The target is a YozE family protein from Gammaproteobacteria: MNQRKHEPSNFYVWLLKQTDQKSPIGDLAKDVKIDTFFPRAGSSIEPFKKYLMQKSVDSLVIQALEDAWLKYSESNTSEITGLTRP

The starting binder is a nanobody, numbered sequentially along its chain: QVQLQESGGGLVQAGGSLRLSCAASAAISSFKYVGWYRQAPGKERAAAAAASSDGTTYAADSVKGRFTISRDNAKNTVYLQMNSLKPEDTAVYYCAAGQRFTNFSGYWGQGTQVTVSS

The two are predicted to dock like this:
């Protein structure tokens, strides 16, 4: 397969690169890495949030997901729109 | 099979403090995660605070800055320091331990009642 730049291409791929972080995002990433049913695709936080809520996870996990999505979105927005910064 | 036993609950006035303890029957160093959950009357059990074995701590927004979790591996004990208590903190508090951040349901304590009066 073609070699790709290591920049994240979607949320799932981005999240799996966070497994070594000492943070709630890193802890979430470690669990996602071993969860074969975790959603791989989505254009918003909703499919990932719905999946975790279906598993009856606690609010700390949802906070970690929300924080992860925000960081991903800021990175993705900067990558997509970084050339338009004033 | 690991047993967890909470203590330190009780009645306290708003603005007061309590420290909850959770004694474990096995080495708490063997768990990746420990945490405190609470269940207020008529509500589902929700996480209040948690700690990873690597020293990272987690707190629900409603208790951030007021509750501090710690663990003492030598005493096989997990603590929850609760400051600036509010009536809405009234709940049964449960200690929990497990190996996964998204699923603490490995082991649970019996619970200890905390009642915060106005």
């Amino acid at each position: 397969m073609n070699q790709r730049k290591h920049e994240p291409s979607n949320f799932y791929v981005w999240l799996l690169k966070q497994t070594d972080q000492k943070s709630p995002i890193g802890d979430l990433a470690k669990d996602v890495k071993i969860d074969t049913f975790f959603p791989r695709a989505g254009s918003s936080i909703e499919p990932f949030k719905k999946y975790l809520m279906q598993k009856s996870v606690d609010s700390l996990v949802i906070q970690a997901l929300e924080d992860a999505w925000l960081k991903y979105s800021e990175s993705n927005t900067s990558e997509i729109t970084g050339l338009t910064r004033p | 099979q690991v047993q967890l036993q909470e203590s330190g609950g009780g009645l306290v006035q708003a603005g007061g403090s309590l420290r909850l303890s959770c004694a474990a029957s096995a080495a708490i160093s063997s768990f990746k995660y420990v945490g405190w959950y609470r269940q207020a009357p008529g509500k589902e059990r929700a996480a209040a605070a948690a700690a990873s074995s690597d020293g990272t701590t987690y707190a629900a927004d409603s208790v951030k800055g007021r509750f501090t979790i710690s663990r003492d591996n030598a005493k096989n004990t997990v603590y929850l320091q609760m400051n600036s208590l509010k009536p809405e903190d009234t709940a049964v508090y449960y200690c929990a331990a497990g190996q996964r951040f998204t699923n603490f349901s490995g082991y649970w304590g019996q619970g200890t009642q905390v009642t915060v009066s106005s």

All structures and effects of replacements described here are computed, not measured.

What happens when F101I and T102F are made in the binder's CDR3? F101 rests against the target's D27, L28, V61 and A64, and both residues hydrogen-bond to its D31. The pair is predicted to be very harmful, leaving no reliable pose. Isoleucine may underfill the ring's place, or phenylalanine may crowd a site suited to a small hydroxyl side chain.

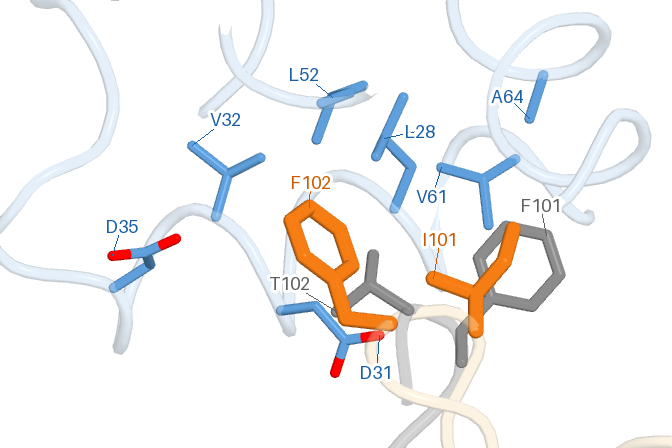
F101I and T102F near the target's L28, D31 and V61, with old side chains gray, new ones orange and target residues blue. Only one of the repeated predictions is pictured each time, with dashes for its possible hydrogen bonds; some don't hold up in repeat predictions, and the text doesn't count them.

How do S52N in CDR2 and G98Y in CDR3 compare with the start? S52 grazes the target's D27, while G98 has no stable contact. The modelled interface improves, and this mutant becomes the baseline. N52 hydrogen-bonds to D27, and the binder's D54 no longer sits near that like charge. Y98 finds no steady partner, so the longer reach of asparagine is the likelier cause, though it is not isolated.

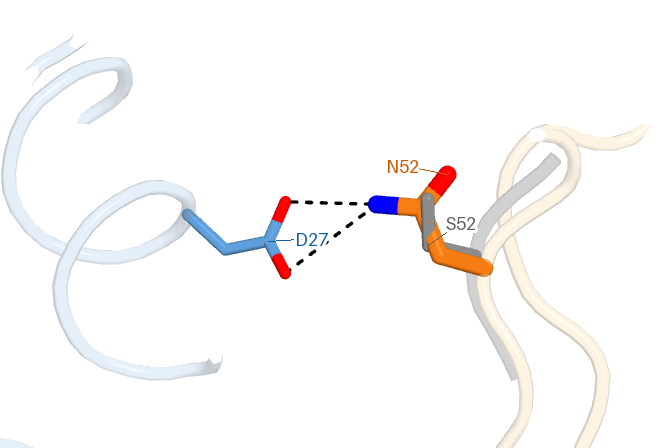
S52N beside the target's D27.

What follows from T56R with R100G? In CDR2, T56 brushes the target's K22 and S23; in CDR3, R100 lies against I34 and forms a salt bridge with D31. The combination is predicted to be strongly deleterious, with no dependable placement. Arginine may be repelled by K22, while glycine gives up side-chain contacts and may loosen the loop.

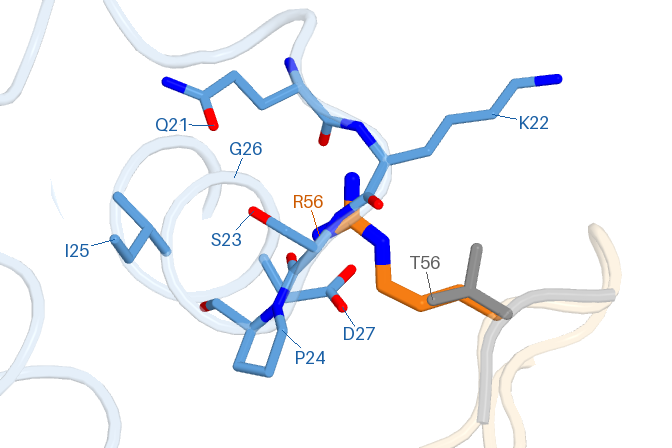
T56R overlaid on the baseline pose, near the target's K22, S23 and P24.

And if the binder takes T56I with N103S? T56 only skims the target's K22 and S23, as N103 does K55. These replacements are predicted to be helpful and are carried forward. I56 settles against K22 and S23, while S103 stays marginal, near D31 and K55. Isoleucine plausibly contributes by covering the nonpolar stem of the lysine.

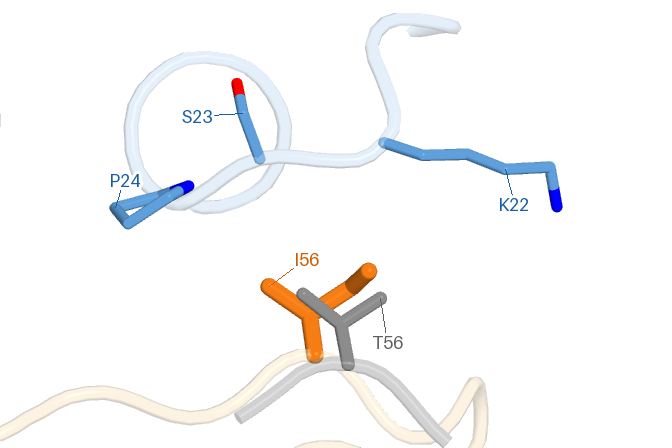
T56I beside the target's K22, S23 and P24.

Where do Y58N, T102N and S103V lead? Y58, in CDR2, contacts the target's P24 and L60 and hydrogen-bonds to D27. T102 bonds to D31 and touches V61, and S103 grazes D31 and K55. The modelled interface deteriorates sharply, and no convincing pose remains. Asparagine can hydrogen-bond, but probably cannot match the tyrosine's reach or the threonine's fit.

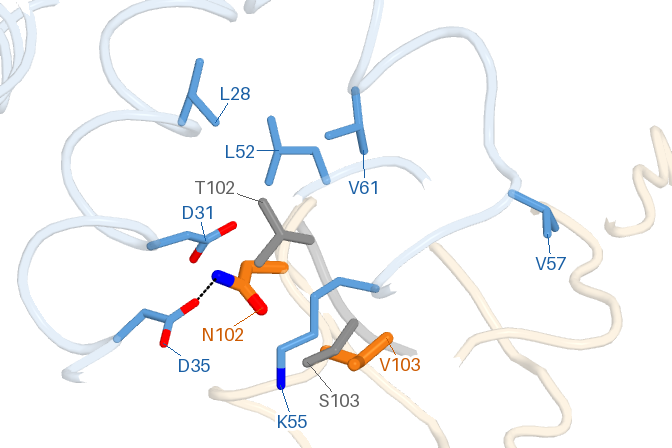
T102N and S103V near the target's D31, K55 and V61.

What about R100Y, F104R and S105K, all in CDR3? R100 leans on the target's I34, and the other two have no lasting contact. The set is predicted to be beneficial, making it the new baseline. Y100 covers both D31 and I34, R104 forms a salt bridge with the target's D58, and K105 stays unengaged. The new charge pair may outweigh small losses elsewhere, including T102's contact with V61.

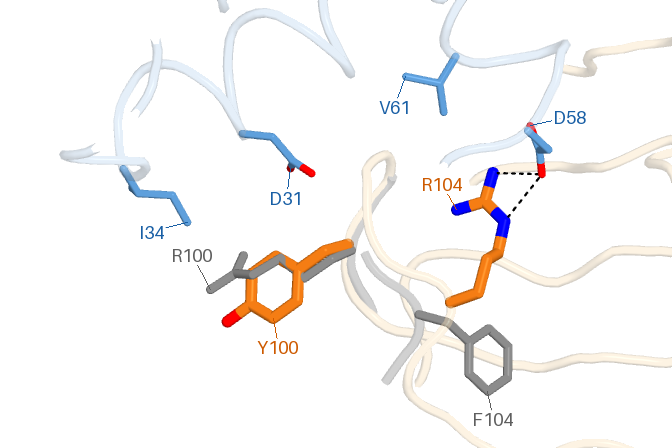
R100Y and F104R with the target's D31, I34 and D58.

How does the binder fare with Y33R, D54E and R104P? Y33, in CDR1, lies against the target's D27 and hydrogen-bonds to it, while D54 pairs with K22 and R104 with D58. This mutant is predicted to be very harmful. R33 turns to D58, E54 switches to the target's K30, and P104 only brushes K55 and S56. The new salt bridges apparently cannot make up for the lost interactions, which include Y100's packing on I34.

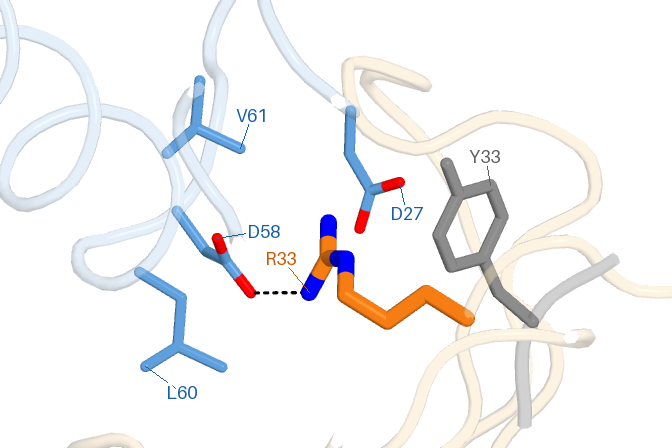
Y33R near the target's D27, D58 and L60.

What do D54Y and F101R do together? D54 forms a salt bridge with the target's K22, and F101 sits among D27, L28, V61 and A64. The modelled interface deteriorates severely, with no trustworthy pose. Despite the acids nearby, arginine probably suits this largely nonpolar patch poorly, and the charge pair with K22 is removed too.

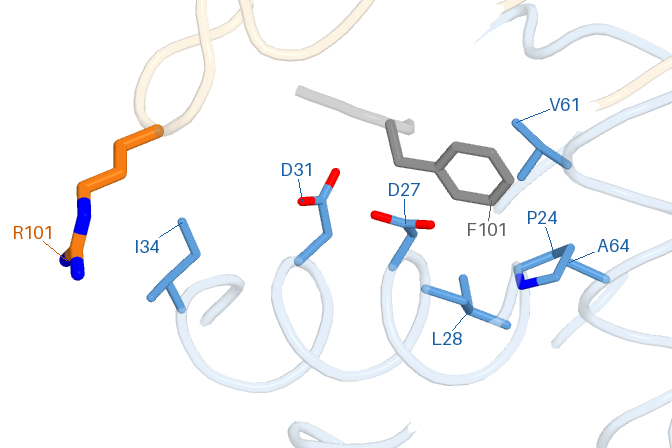
F101R overlaid on the baseline pose, among the target's D27, L28, D31 and V61.

What is the effect of Y33N with T102L? Y33 hydrogen-bonds to the target's D27, while T102 bonds to D31 and now touches L52. They are predicted to be highly deleterious, and the binder has no clear placement. Asparagine may be too short to reach D27, and leucine offers D31 no hydroxyl.

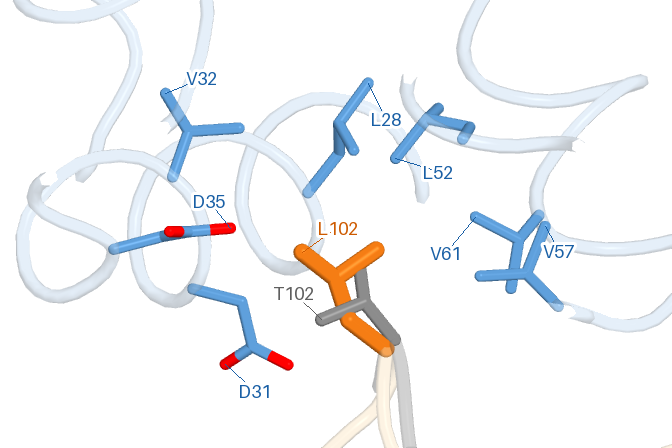
T102L near the target's D31, L52 and V61.

Suppose Y100R is combined with F101N: what then? Y100 covers the target's D31 and I34, next to F101 on the L28, V61 and A64 patch. The modelled interface deteriorates greatly, leaving the pose uncertain. Earlier designs docked with R100, so suspicion falls on exchanging the nonpolar ring at 101 for a small amide.

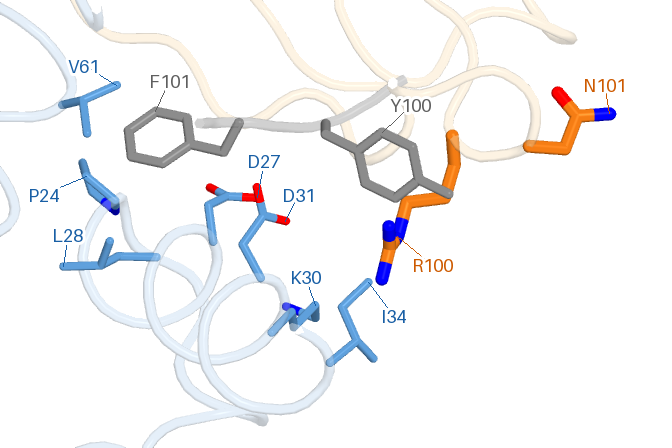
Y100R and F101N overlaid on the baseline pose, near the target's L28, D31 and I34.

How do Y33S and Y58W turn out? Both tyrosines hydrogen-bond to the target's D27, and Y58 also meets P24 and L60. The replacements are predicted to be very harmful, yielding no reliable complex. Serine keeps a hydroxyl without the reach, and tryptophan keeps a ring with a different shape, so either could disturb the bonding around D27.

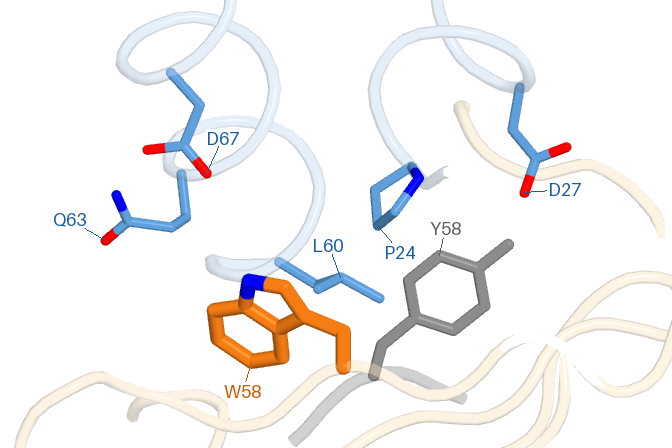
Y58W near the target's P24, D27 and L60.

What comes of I56N and R104E? I56 lies along the target's K22 and S23, and R104 pairs with D58. The result is predicted to be deleterious, though a pose survives. N56 keeps only K22, and E104 merely grazes K55. Reversing the charge beside D58 is a likely cost, and reduced nonpolar contact at 56 may add to it.

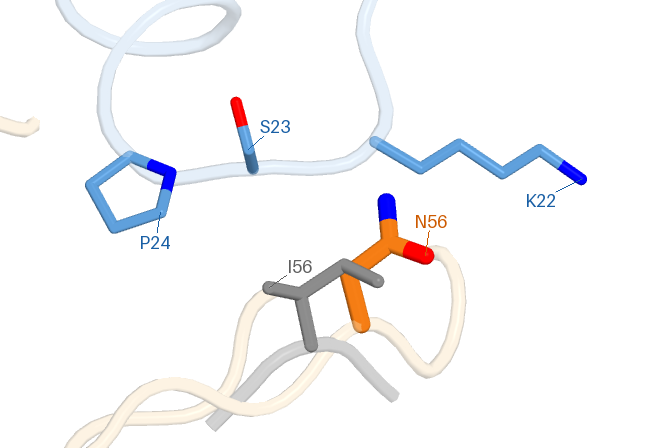
I56N beside the target's K22, S23 and P24.

What do A50S, Y100R and R104I bring? A50, in CDR2, skims the target's L60, Y100 covers D31 and I34, and R104 pairs with D58. Here the modelled interface deteriorates. S50 and R100 keep much the same contacts, but I104 only brushes D58. Loss of the salt bridge is the most evident explanation.

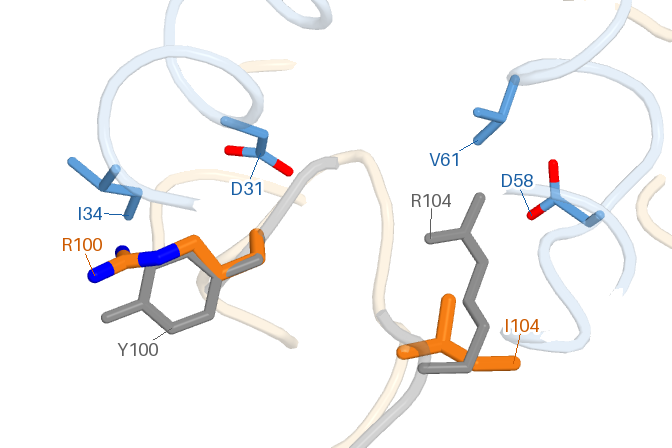
Y100R and R104I with the target's D31, I34 and D58.

How about Y58R with T102H? Y58 spans the target's P24, D27 and L60, and T102 bonds to D31 beside L52. This pair is predicted to be strongly harmful, with no credible pose. Both new side chains can donate hydrogen bonds to acids, which suggests that shape matters as well in at least one of these places.

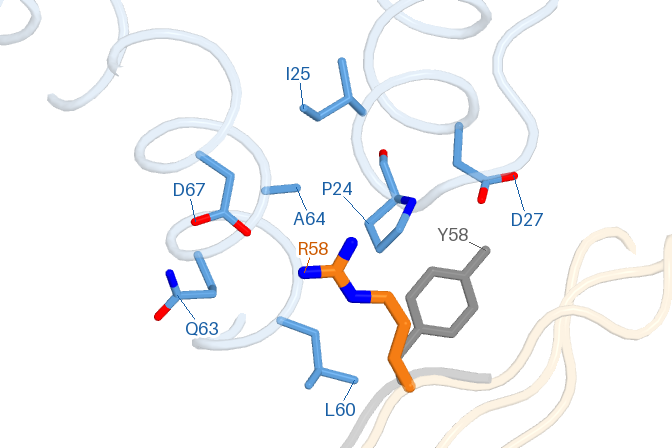
Y58R overlaid on the baseline pose, near the target's P24, D27 and L60.

What changes with D54E, I56V and Y100R? D54 pairs with the target's K22, I56 lies against K22 and S23, and Y100 covers D31 and I34. The mutant is predicted to be neutral, so the baseline stays. V56 and R100 preserve the packing, while E54 only grazes K22. Unless the effects cancel, neither that salt bridge nor a ring at 100 is essential.

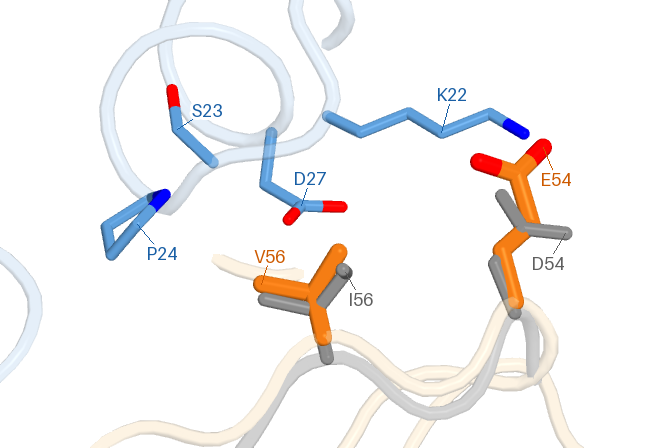
D54E and I56V near the target's K22, S23 and D27.

Where do N52Y, Y58G and F101Y leave the binder? N52 and Y58 hydrogen-bond to the target's D27, Y58 also touches P24 and L60, and F101 occupies the nonpolar patch. The modelled interface deteriorates drastically, and no pose is dependable. Stripping away Y58's side chain could suffice, so the added hydroxyl at 101 cannot be judged separately.

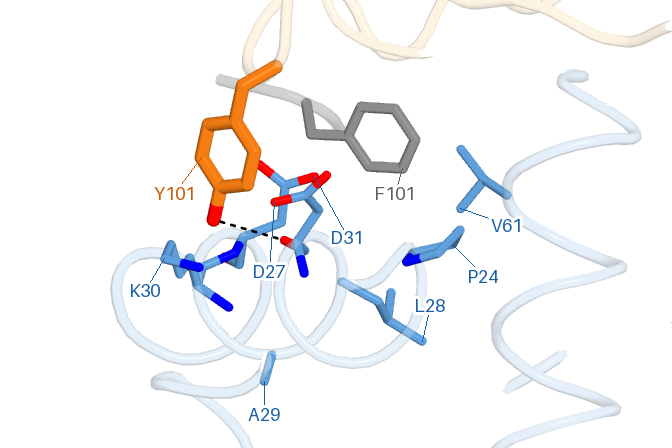
F101Y near the target's D27, L28 and V61.

What happens with Y33W, Y100F and F101L? Y33 bonds to the target's D27, Y100 covers D31 and I34, and F101 contacts L28, V61 and A64. Together they are predicted to be highly deleterious, again without a reliable pose. Since position 100 accepts even arginine, the altered shapes at 33 and 101 are the likelier causes.

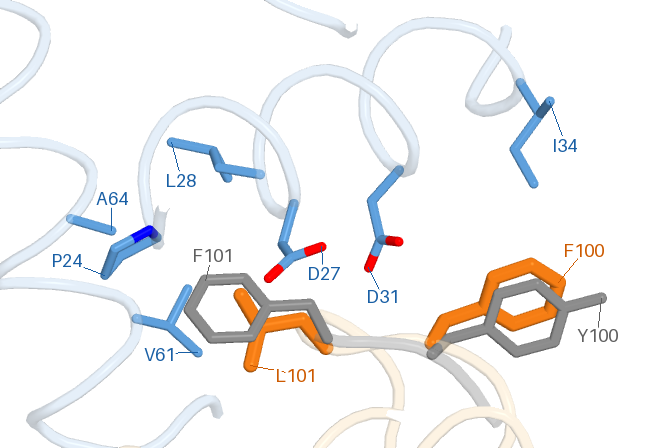
Y100F and F101L near the target's L28, D31, I34 and V61.

The best design carries S52N, T56I, G98Y, R100Y, N103S, F104R and S105K, and its confidently modelled interface is far better than the starting one: QVQLQESGGGLVQAGGSLRLSCAASAAISSFKYVGWYRQAPGKERAAAAAANSDGITYAADSVKGRFTISRDNAKNTVYLQMNSLKPEDTAVYYCAAYQYFTSRKGYWGQGTQVTVSS

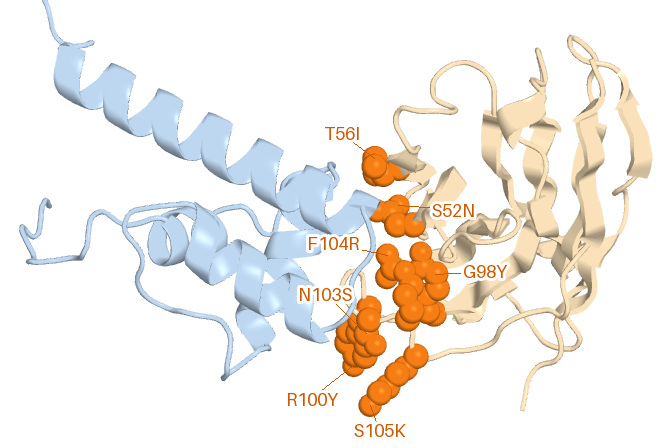
The final complex, with the target pale blue, the binder pale orange and side chains that differ from the start as orange spheres.

So what does this target want from a binder? The predictions favor hydrogen-bond donors facing its acids: binder Y33, N52 and Y58 around D27, T102 at D31, and framework Y37 at D58. They favor phenylalanine at 101 against the target's L28, V61 and A64, with Y58's ring spanning P24 and L60. Toward the edges, they favor arginine at 104 to pair with D58, isoleucine or valine at 56 beside K22, and tyrosine or arginine at 100 over I34.

The predictions argue against removing the positive charge at 104 and against replacing Y33, Y58, F101 or T102, even with similar side chains. Every mutant altering any of those four fares far worse, although each carries other replacements too, so their individual importance remains an inference.